How does a small helical protein hold on to a surface that is partly greasy and partly charged? Our target, an ABM domain-containing protein from Actinomycetota, presents nonpolar side chains on strands and helices, with arginines and exposed backbone nearby. A binder has to displace water from this surface while compensating any polar groups it buries. Every structure and binding effect I describe comes from computation, and none from measurement.

Here is the target: MSRVMIRYKVKPDQLERNVELLNAFFEELNSVRPDGLRYAAFQLEDKVTFVHFVDAKNGPGSFARLETFQRYRSTIAERCEEPPATTMLHEVGSFGFD

Here is the starting minibinder, 79 residues long: DENFDALSPEDQEIMREMYRLLREAEDNPDALDEAFNLLIKFLFRGPSRDAERERRRQAAGDRARDAYAEVVERLRRRQ

Structure prediction before any mutation:
């Protein structure tokens, strides 16, 4: 099962906004609990680089239509110093990921 | 398709490749994983500055994600 990594860098003045939008998205995810979705978002030590890991058994439609994801996505280009880049990952193992 | 025709050339190439991979998915499990990657890539690109183009872009994305899910369901039933 493949997982995709998304990496982007936000403008420094957009850092708090990016976190606010992600917090809202994860709040909705925890309420809706889409089947077959594993999604994690991390802020790197430099504070401005974000990395997401996503795996969705039934495809990204499980989260793409969520209102908070649409809000997060609607301004992502304007928030970014470096735009999102995707990398396909082949899982070699995992633990604690349900 | 009017929604597809409204995509940028780069987004059209992403979608053409994604649909090609979906056609191969029954005989090539790696193709499904690559299609997923392209759907994520498409989802995180944009949005378009033009509101009408963005609406059509979102519609094209929705249709592609539905097509992916239909293939996944079809393959799951064959087990």
């Amino acid at each position: 099962m493949s997982r995709v990594m998304i990496r982007y860098k936000v403008k420094p003045d957009q850092l708090e906004r990016n976190v606010e939008l992600l917090n809202a998205f994860f709040e909705e995810l925890n309420s809706v609990r889409p089947d077959g979705l594993r999604y994690a978002a991390f802020q790197l030590e430099d504070k401005v680089t974000f990395v997401h890991f996503v795996d969705a058994k039934n495809g990204p439609g499980s989260f793409a239509r969520l209102e908070t994801f649409q809000r997060y996505r609607s301004t992502i280009a304007e928030r970014c110093e470096e735009p999102p880049a995707t990398t396909m990952l082949h899982e070699v193992g995992s633990f604690g990921f349900d | 398709d009017e929604n597809f025709d409204a995509l940028s050339p780069e987004d059209q190439e992403i979608m053409r490749e994604m649909y090609r991979l979906l056609r191969e998915a029954e005989d090539n499990p790696d193709a499904l994983d690559e299609a997923f990657n392209l759907l994520i890539k498409f989802l995180f690109r944009g949005p378009s500055r033009d509101a009408e183009r963005e609406r059509r872009r979102q519609a094209a994305g929705d249709r592609a994600r539905d097509a992916y899910a239909e293939v996944v369901e079809r393959l799951r039933r064959r087990q």

The binder faces the target with its third and fourth helices and the loop between them. I compare each candidate with the parent, meaning the best design so far. Substitutions are always in the binder.

The first candidate changes phenylalanine 36 to serine and phenylalanine 44 to serine, both in the third helix. Phe36 covers the target around Val4, Ala56 and Pro60, while Phe44 sits among target Ile6, Phe69, Tyr72 and Pro84. The predicted consequence for complex formation is a large loss. No reliable bound structure emerges, probably because small, polar serines cannot replace the nonpolar surface of the rings.

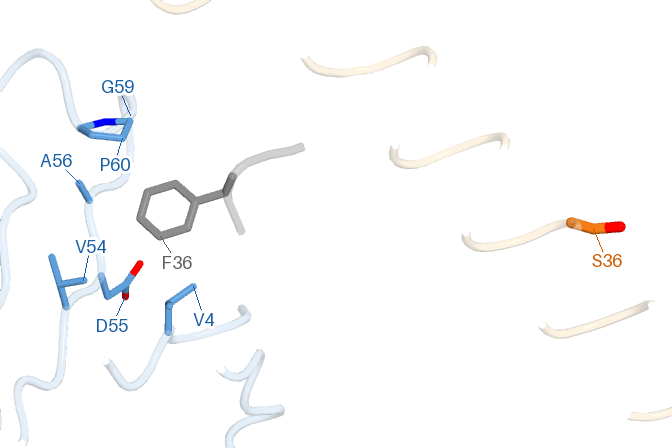
Phenylalanine 36 to serine is overlaid on the parent's pose, with the old side chain gray, the new one orange, and target residues including Val4, Ala56 and Pro60 blue. Throughout, dashed lines are the polar contacts of just the one model drawn; the text goes by what most predictions agree on, which may be fewer bonds.

Next come glutamate 34 to arginine and isoleucine 40 to lysine, in the same helix. Glu34 touches target Met88, and Ile40 rests against target Val4, Ile6, Val54 and Pro60. With these in place, predicted binding falls sharply. The binder cannot be placed with confidence. I suspect the cost of burying a charged lysine, though the arginine may contribute.

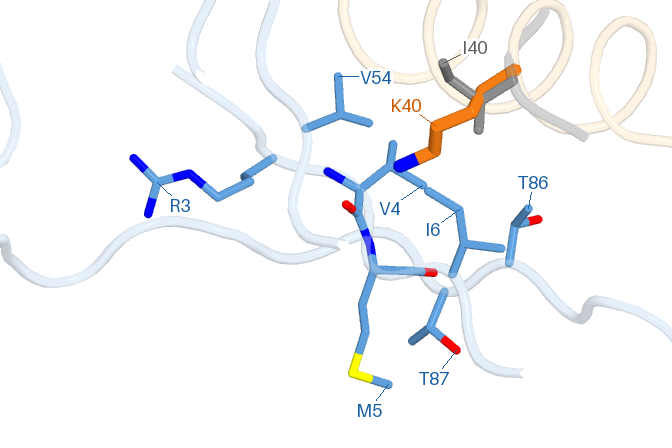
Isoleucine 40 to lysine is overlaid on the parent's pose near target Val4, Ile6 and Val54.

In the fourth helix, take glutamate 54 to serine and alanine 69 to leucine. Glu54 forms a salt bridge with target Arg73, and Ala69 grazes target Asn58. My guess, from the computation, is that the pair greatly weakens binding. Ser54 has no steady partner, while Leu69 presses against Asn58. Either the lost charge pairing or the added bulk could be responsible.

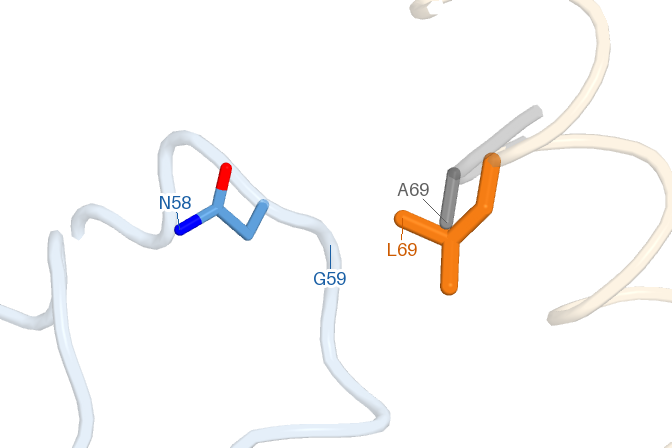
Alanine 69 to leucine appears beside target Asn58 and Gly59.

Now consider glutamate 34 to glutamine and valine 72 to alanine. Glu34 meets target Met88, and Val72, in the fourth helix, just reaches target Lys57 and Asn58. What this does, basically, is leave predicted binding as it was. Gln34 keeps its contact and Ala72 stays marginal, suggesting that neither the charge nor the branching matters much. We keep the parent.

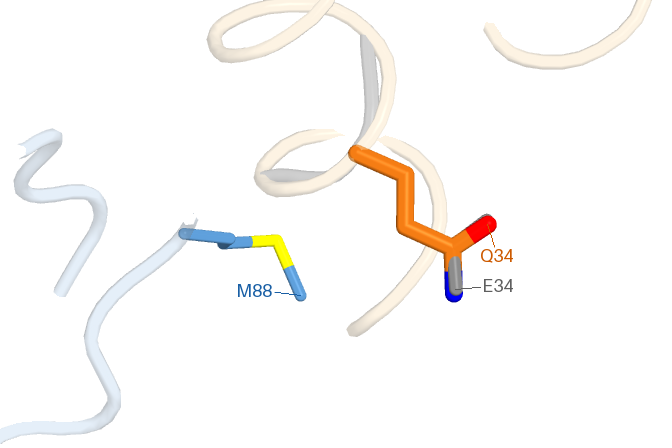
Glutamate 34 to glutamine is shown against target Met88.

The next candidate has phenylalanine 36 to valine and leucine 43 to isoleucine. Phe36 stretches from target Val4 to Pro60, and Leu43, in the third helix, contacts target Phe63, Ala64 and Phe69. The computed effect on complex formation is a loss. Val36 reaches only target Gly59 and Pro60, while Ile43 gives up Phe63 and Ala64 for Pro60. Thinner nonpolar coverage is a plausible cause.

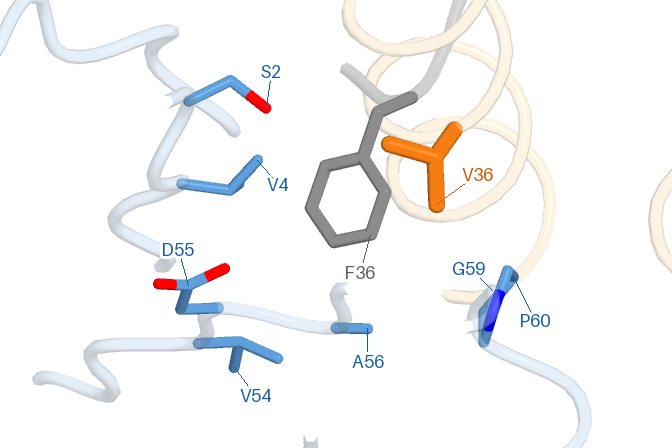
Phenylalanine 36 to valine is drawn with target Val4, Ala56, Gly59 and Pro60.

What about leucine 43 to phenylalanine with phenylalanine 44 to tryptophan? Both original residues lean on target Phe69, with Leu43 also on Phe63 and Ala64. With the larger side chains in place, modelled binding falls steeply. Trp44 adds target Tyr39, His52 and Phe63, but the Phe43 ring touches only target Pro60. The tryptophan may crowd its neighbour out, so extra contacts need not mean a better fit.

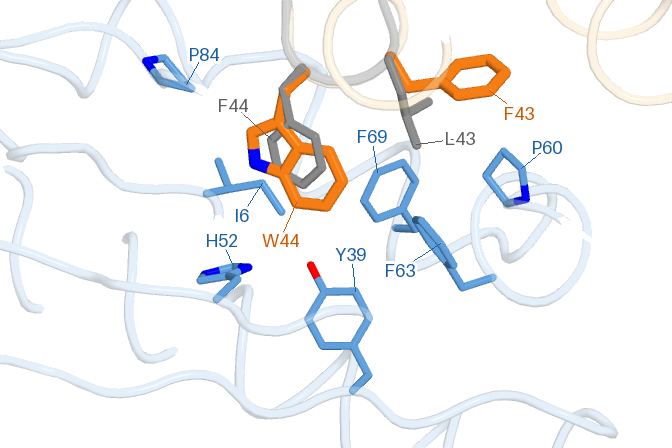
Leucine 43 to phenylalanine and phenylalanine 44 to tryptophan appear among target Tyr39, His52, Pro60 and Phe69.

Next are serine 8 to threonine and asparagine 37 to tyrosine. Ser8, in a loop, has no lasting target contact, while Asn37, in the third helix, touches target Val4 and Met88. I expect from the calculation that these strengthen binding. Tyr37 lies along target Thr86, Thr87 and Met88, and binder Ile40 also gains Thr86. Since Thr8 still has no partner, a ring covering the strand is the likelier explanation. Both substitutions pass into the new parent.

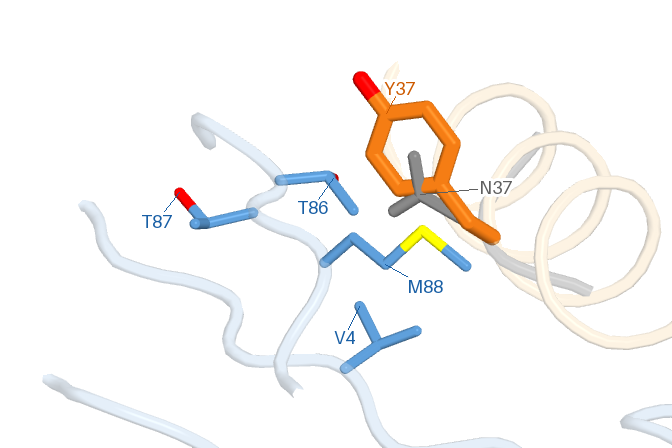
Asparagine 37 to tyrosine is shown with target Val4, Thr86, Thr87 and Met88.

On this parent come isoleucine 40 to leucine and phenylalanine 44 to valine. Ile40 now touches target Val4, Ile6, Pro60, Phe63 and Thr86, and Phe44 fills the pocket beside target Phe69. Basically, the pair greatly reduces predicted binding. No convincing complex forms. Both replacements are nonpolar, so size and shape seem to matter as well as greasiness.

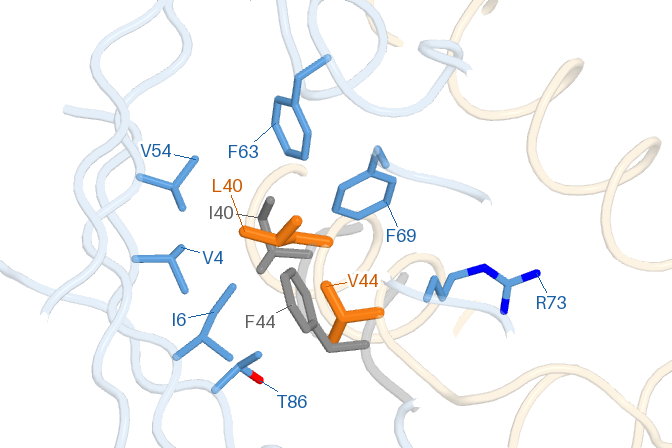
Isoleucine 40 to leucine and phenylalanine 44 to valine appear near target Ile6, Phe63 and Phe69.

Then we have proline 47 to isoleucine and aspartate 62 to tyrosine. Pro47, in the connecting loop, rests on target Arg73 and Ser74, and Asp62, in the fourth helix, brushes target Arg65. For complex formation, the prediction is a large loss. Tyr62 settles against that Arg65, but Ile47 hardly reaches the proline's partners, and binder Lys41 leaves target Thr86. An altered loop or the bulky tyrosine may shift the binder's seating.

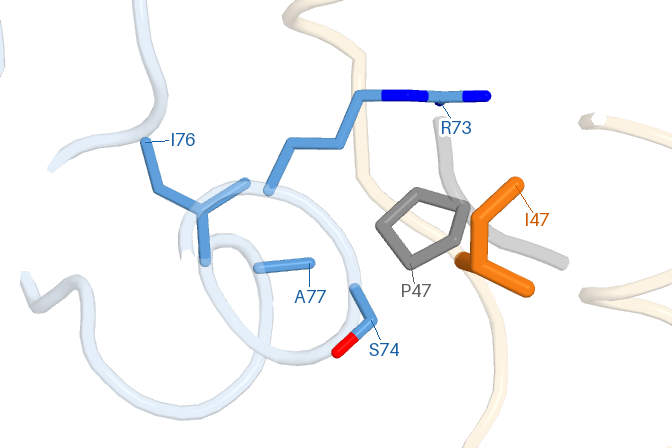
Proline 47 to isoleucine is drawn beside target Arg73, Ser74 and Ala77.

Another candidate combines isoleucine 40 to arginine and tyrosine 68 to lysine. Ile40 occupies the patch around target Val4 and Ile6, and Tyr68, in the fourth helix, covers target Asn58 and Gly59. With both in place, predicted binding drops a long way. There is no trustworthy pose to inspect, but as with lysine at 40, a charge among nonpolar groups is the natural suspect.

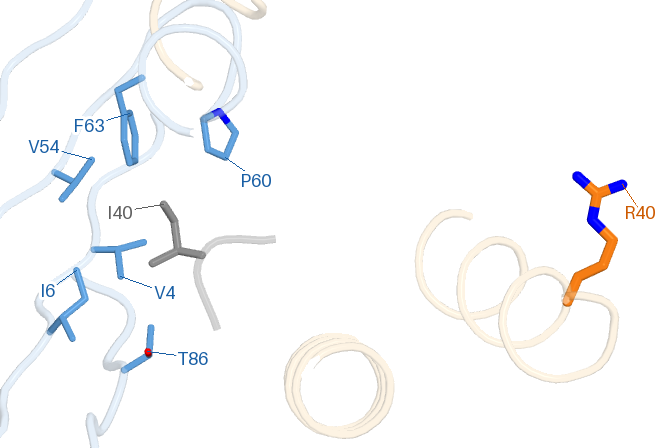
Isoleucine 40 to arginine is overlaid on the parent's pose near target Val4, Ile6 and Phe63.

Now take leucine 43 to glutamine with alanine 69 to leucine. Leu43 touches target Phe63, Ala64 and Phe69, and its backbone hydrogen-bonds to target Arg73; Ala69 skims target Asn58. My guess, following the model, is that binding weakens greatly. Gln43 loses Phe63 and the hydrogen bond, while Leu69 contacts Asn58 and binder Tyr68 lets go of it. Polarity at 43 may hurt, but Leu69 also appears in an earlier large loss.

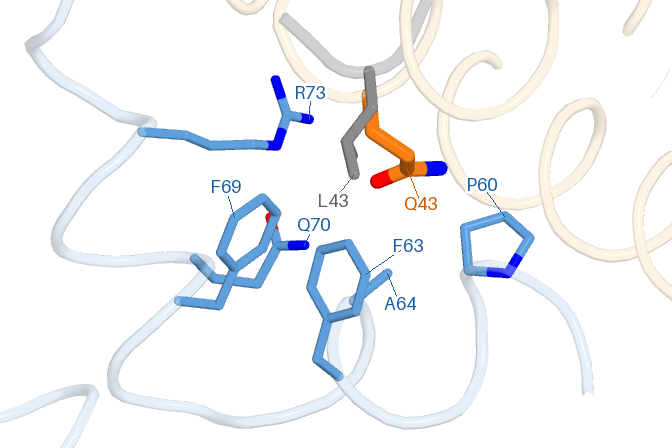
Leucine 43 to glutamine is shown among target Phe63, Ala64, Phe69 and Arg73.

Next, in the third helix, are aspartate 33 to glutamine and phenylalanine 36 to leucine. Asp33 touches target Met1 and hydrogen-bonds to Ser2, while Phe36 spreads across target Val4, Ala56 and Pro60. What these do, basically, is leave computed binding about where it was. Gln33 touches Ser2 without the hydrogen bond, and Leu36 retains target Ala56, Gly59 and Pro60. Leucine apparently preserves enough of the ring's reach. The parent stays.

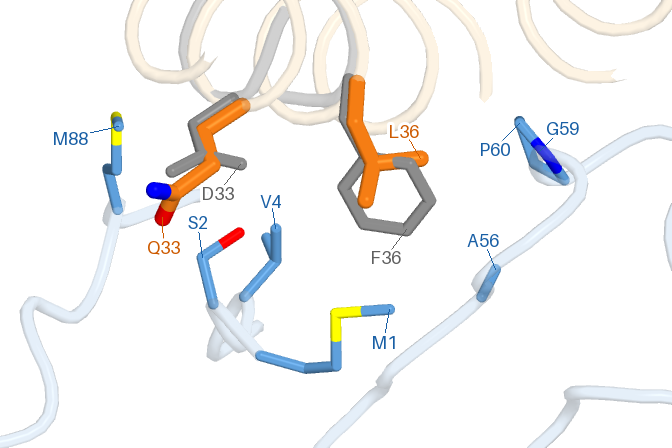
Aspartate 33 to glutamine and phenylalanine 36 to leucine appear with target Ser2, Ala56 and Pro60.

Consider tyrosine 37 to aspartate and proline 47 to valine. Tyr37 covers target Thr86 through Met88, and Pro47 meets target Arg73 and Ser74. The modelled consequence for the complex is a large loss. No dependable arrangement is found, so contacts cannot explain it, though a short, charged aspartate seems a poor replacement for a broad ring.

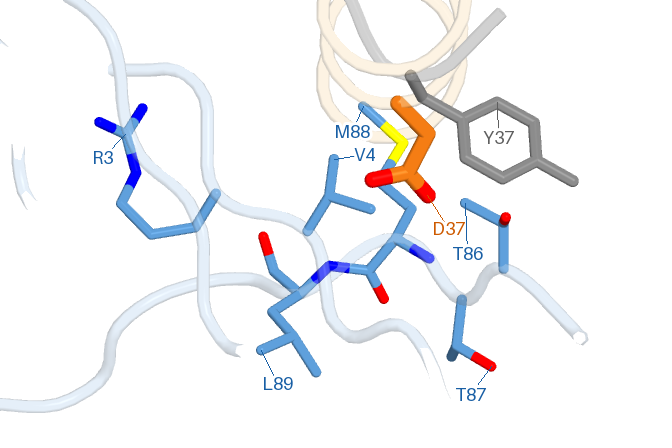
Tyrosine 37 to aspartate is overlaid on the parent's pose near target Thr86, Thr87 and Met88.

The following candidate carries tyrosine 37 to proline and arginine 65 to isoleucine. Tyr37 lies on that same strand, and the binder's Arg65, in the fourth helix, lies across target Pro60, Gly61 and Ala64. With these in place, expected binding falls. Pro37 touches target Val4 and Met88 but neither threonine, and Ile65 contacts only the target's own Arg65. Lost coverage could explain this, as could proline's tendency to disturb a helix.

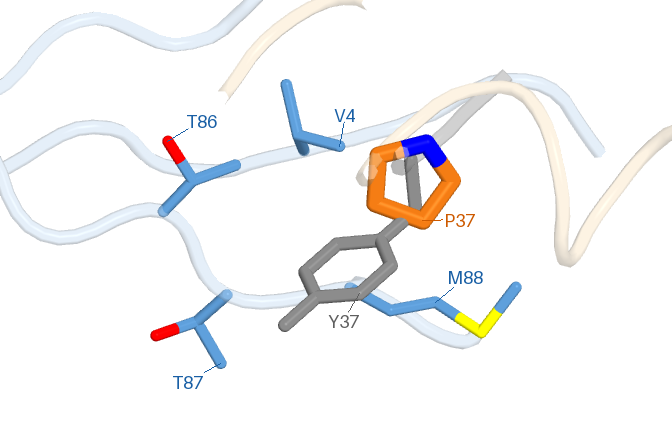
Tyrosine 37 to proline is drawn with target Val4, Thr86 and Met88.

What about isoleucine 40 to methionine and glutamate 54 to aspartate? Ile40 sits by target Val4, Ile6 and Phe63, and Glu54 pairs with target Arg73. My reading of the prediction is that binding is about unchanged. Met40 contacts target Val4, Val54, Pro60 and Phe63, and Asp54 keeps the salt bridge. Flexible methionine presumably adapts to the nonpolar patch. Neither substitution is carried forward.

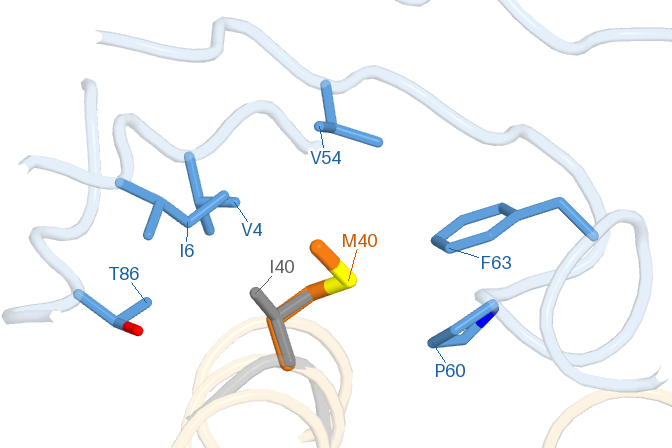
Isoleucine 40 to methionine appears among target Val4, Val54, Pro60 and Phe63.

Then come leucine 43 to valine and proline 47 to glutamate. Leu43 reaches target Phe63, Ala64 and Phe69, while Pro47 borders target Arg73 and Ser74. What the pair does, in short, is reduce predicted binding. Val43 retains only Phe69, and Glu47 touches target Ala77 close to the similarly charged Glu78. Valine is probably too short, and repulsion may add to the cost.

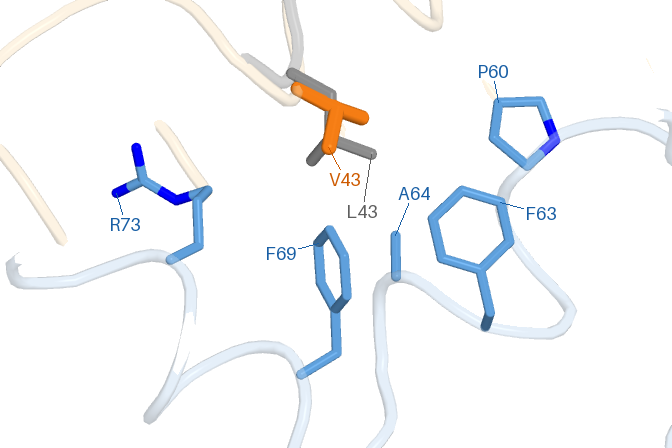
Leucine 43 to valine is shown with target Phe63, Ala64 and Phe69.

Now we have proline 47 to aspartate and tyrosine 68 to phenylalanine. Pro47 again starts against target Arg73 and Ser74, and Tyr68 against target Asn58 and Gly59. The predicted consequence for complex formation is a gain. The binder's loop now makes backbone-to-backbone hydrogen bonds, from Asp47 and Ser48 to target Ser74 and from Gly46 to target Ala77. Phe68 covers target Gly59 and Pro60. The loop pairing, the more nonpolar ring, or both may outweigh Asp47's closeness to target Glu78. This becomes the parent.

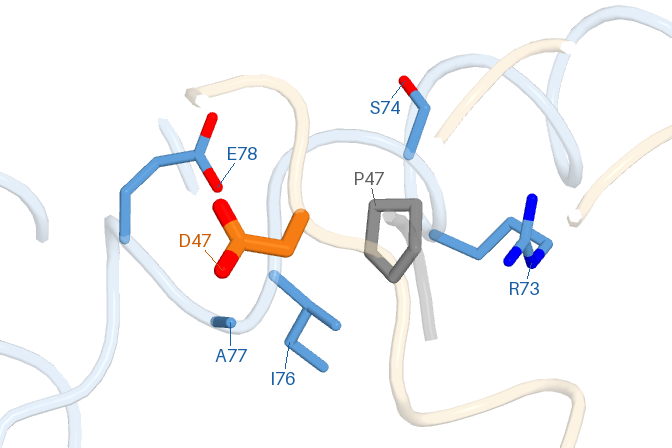
Proline 47 to aspartate is drawn beside target Ser74, Ala77 and Glu78.

Next are leucine 32 to alanine and leucine 43 to phenylalanine. Leu32, in the third helix, scarcely meets target Ser2, and Leu43 now contacts target Pro60, Ala64 and Phe69. With both in place, computed binding stays level, and we keep the parent. Phe43 preserves those contacts. That hints that the earlier trouble involves tryptophan at 44, although the parent differs here.

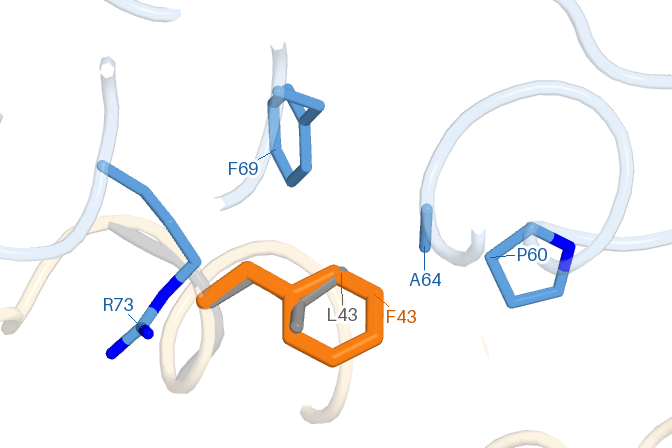
Leucine 43 to phenylalanine appears with target Pro60, Ala64, Phe69 and Arg73.

Take glutamate 34 to glutamine with arginine 45 to alanine. Glu34 lightly touches target Met88, and Arg45, in the loop, grazes target Arg73 and Ile76. My guess, given the computation, is that these greatly weaken binding. Gln34 rests on Met88, but binder Gly46 loses its hydrogen bond to target Ala77, and binder Phe44 loses Ile76. Since Gln34 is tolerated in an earlier candidate, I suspect Arg45 helps to shape the loop.

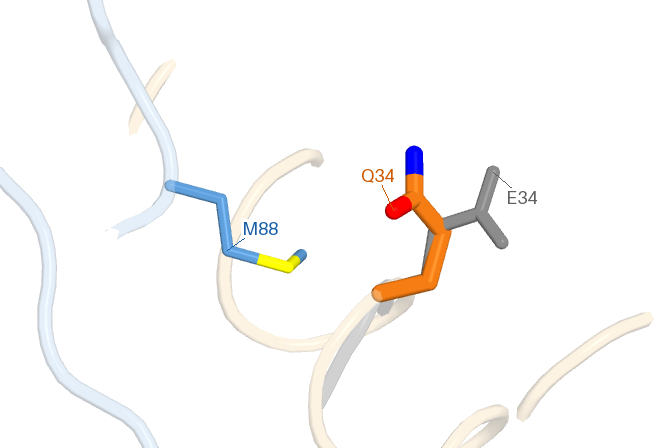
Glutamate 34 to glutamine is shown next to target Met88.

The best design overall therefore carries serine 8 to threonine, asparagine 37 to tyrosine, proline 47 to aspartate and tyrosine 68 to phenylalanine. It is predicted to bind far better than the start, with a confidently modelled interface.

Here is its sequence: DENFDALTPEDQEIMREMYRLLREAEDNPDALDEAFYLLIKFLFRGDSRDAERERRRQAAGDRARDAFAEVVERLRRRQ

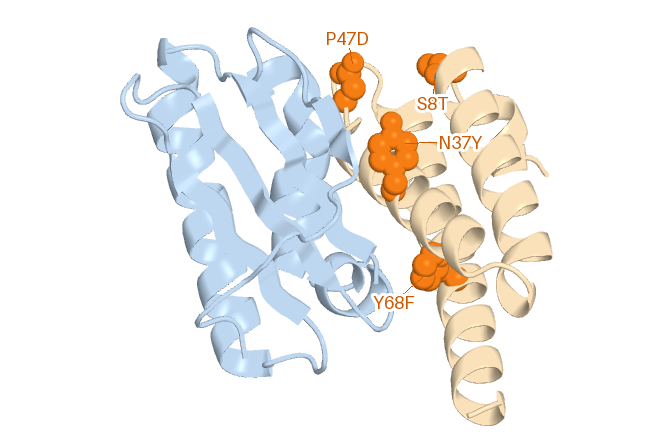
The whole final complex shows the target in pale blue and the binder in pale orange, with side chains that differ from the start as orange spheres.

So what does this target want? Because the substitutions come in pairs, each preference is an inference. The predictions favor a fitted nonpolar face on the binder's third helix: phenylalanine or leucine at 36, isoleucine or methionine at 40, leucine or phenylalanine at 43, and phenylalanine at 44. Beside that face, they favor tyrosine at 37 over the target's Thr86 to Met88 strand, and phenylalanine at 68 against target Gly59 and Pro60.

At the polar edge, they favor an acidic residue at binder position 54 facing target Arg73, and a loop carrying Arg45 and Asp47 whose backbone pairs with target Ser74 and Ala77. They count against positive charge at 40, small side chains at 36 or 44, valine or glutamine at 43, and aspartate or proline at 37. Extra bulk at 44 or 69 also looks best avoided, even where it touches more of the target.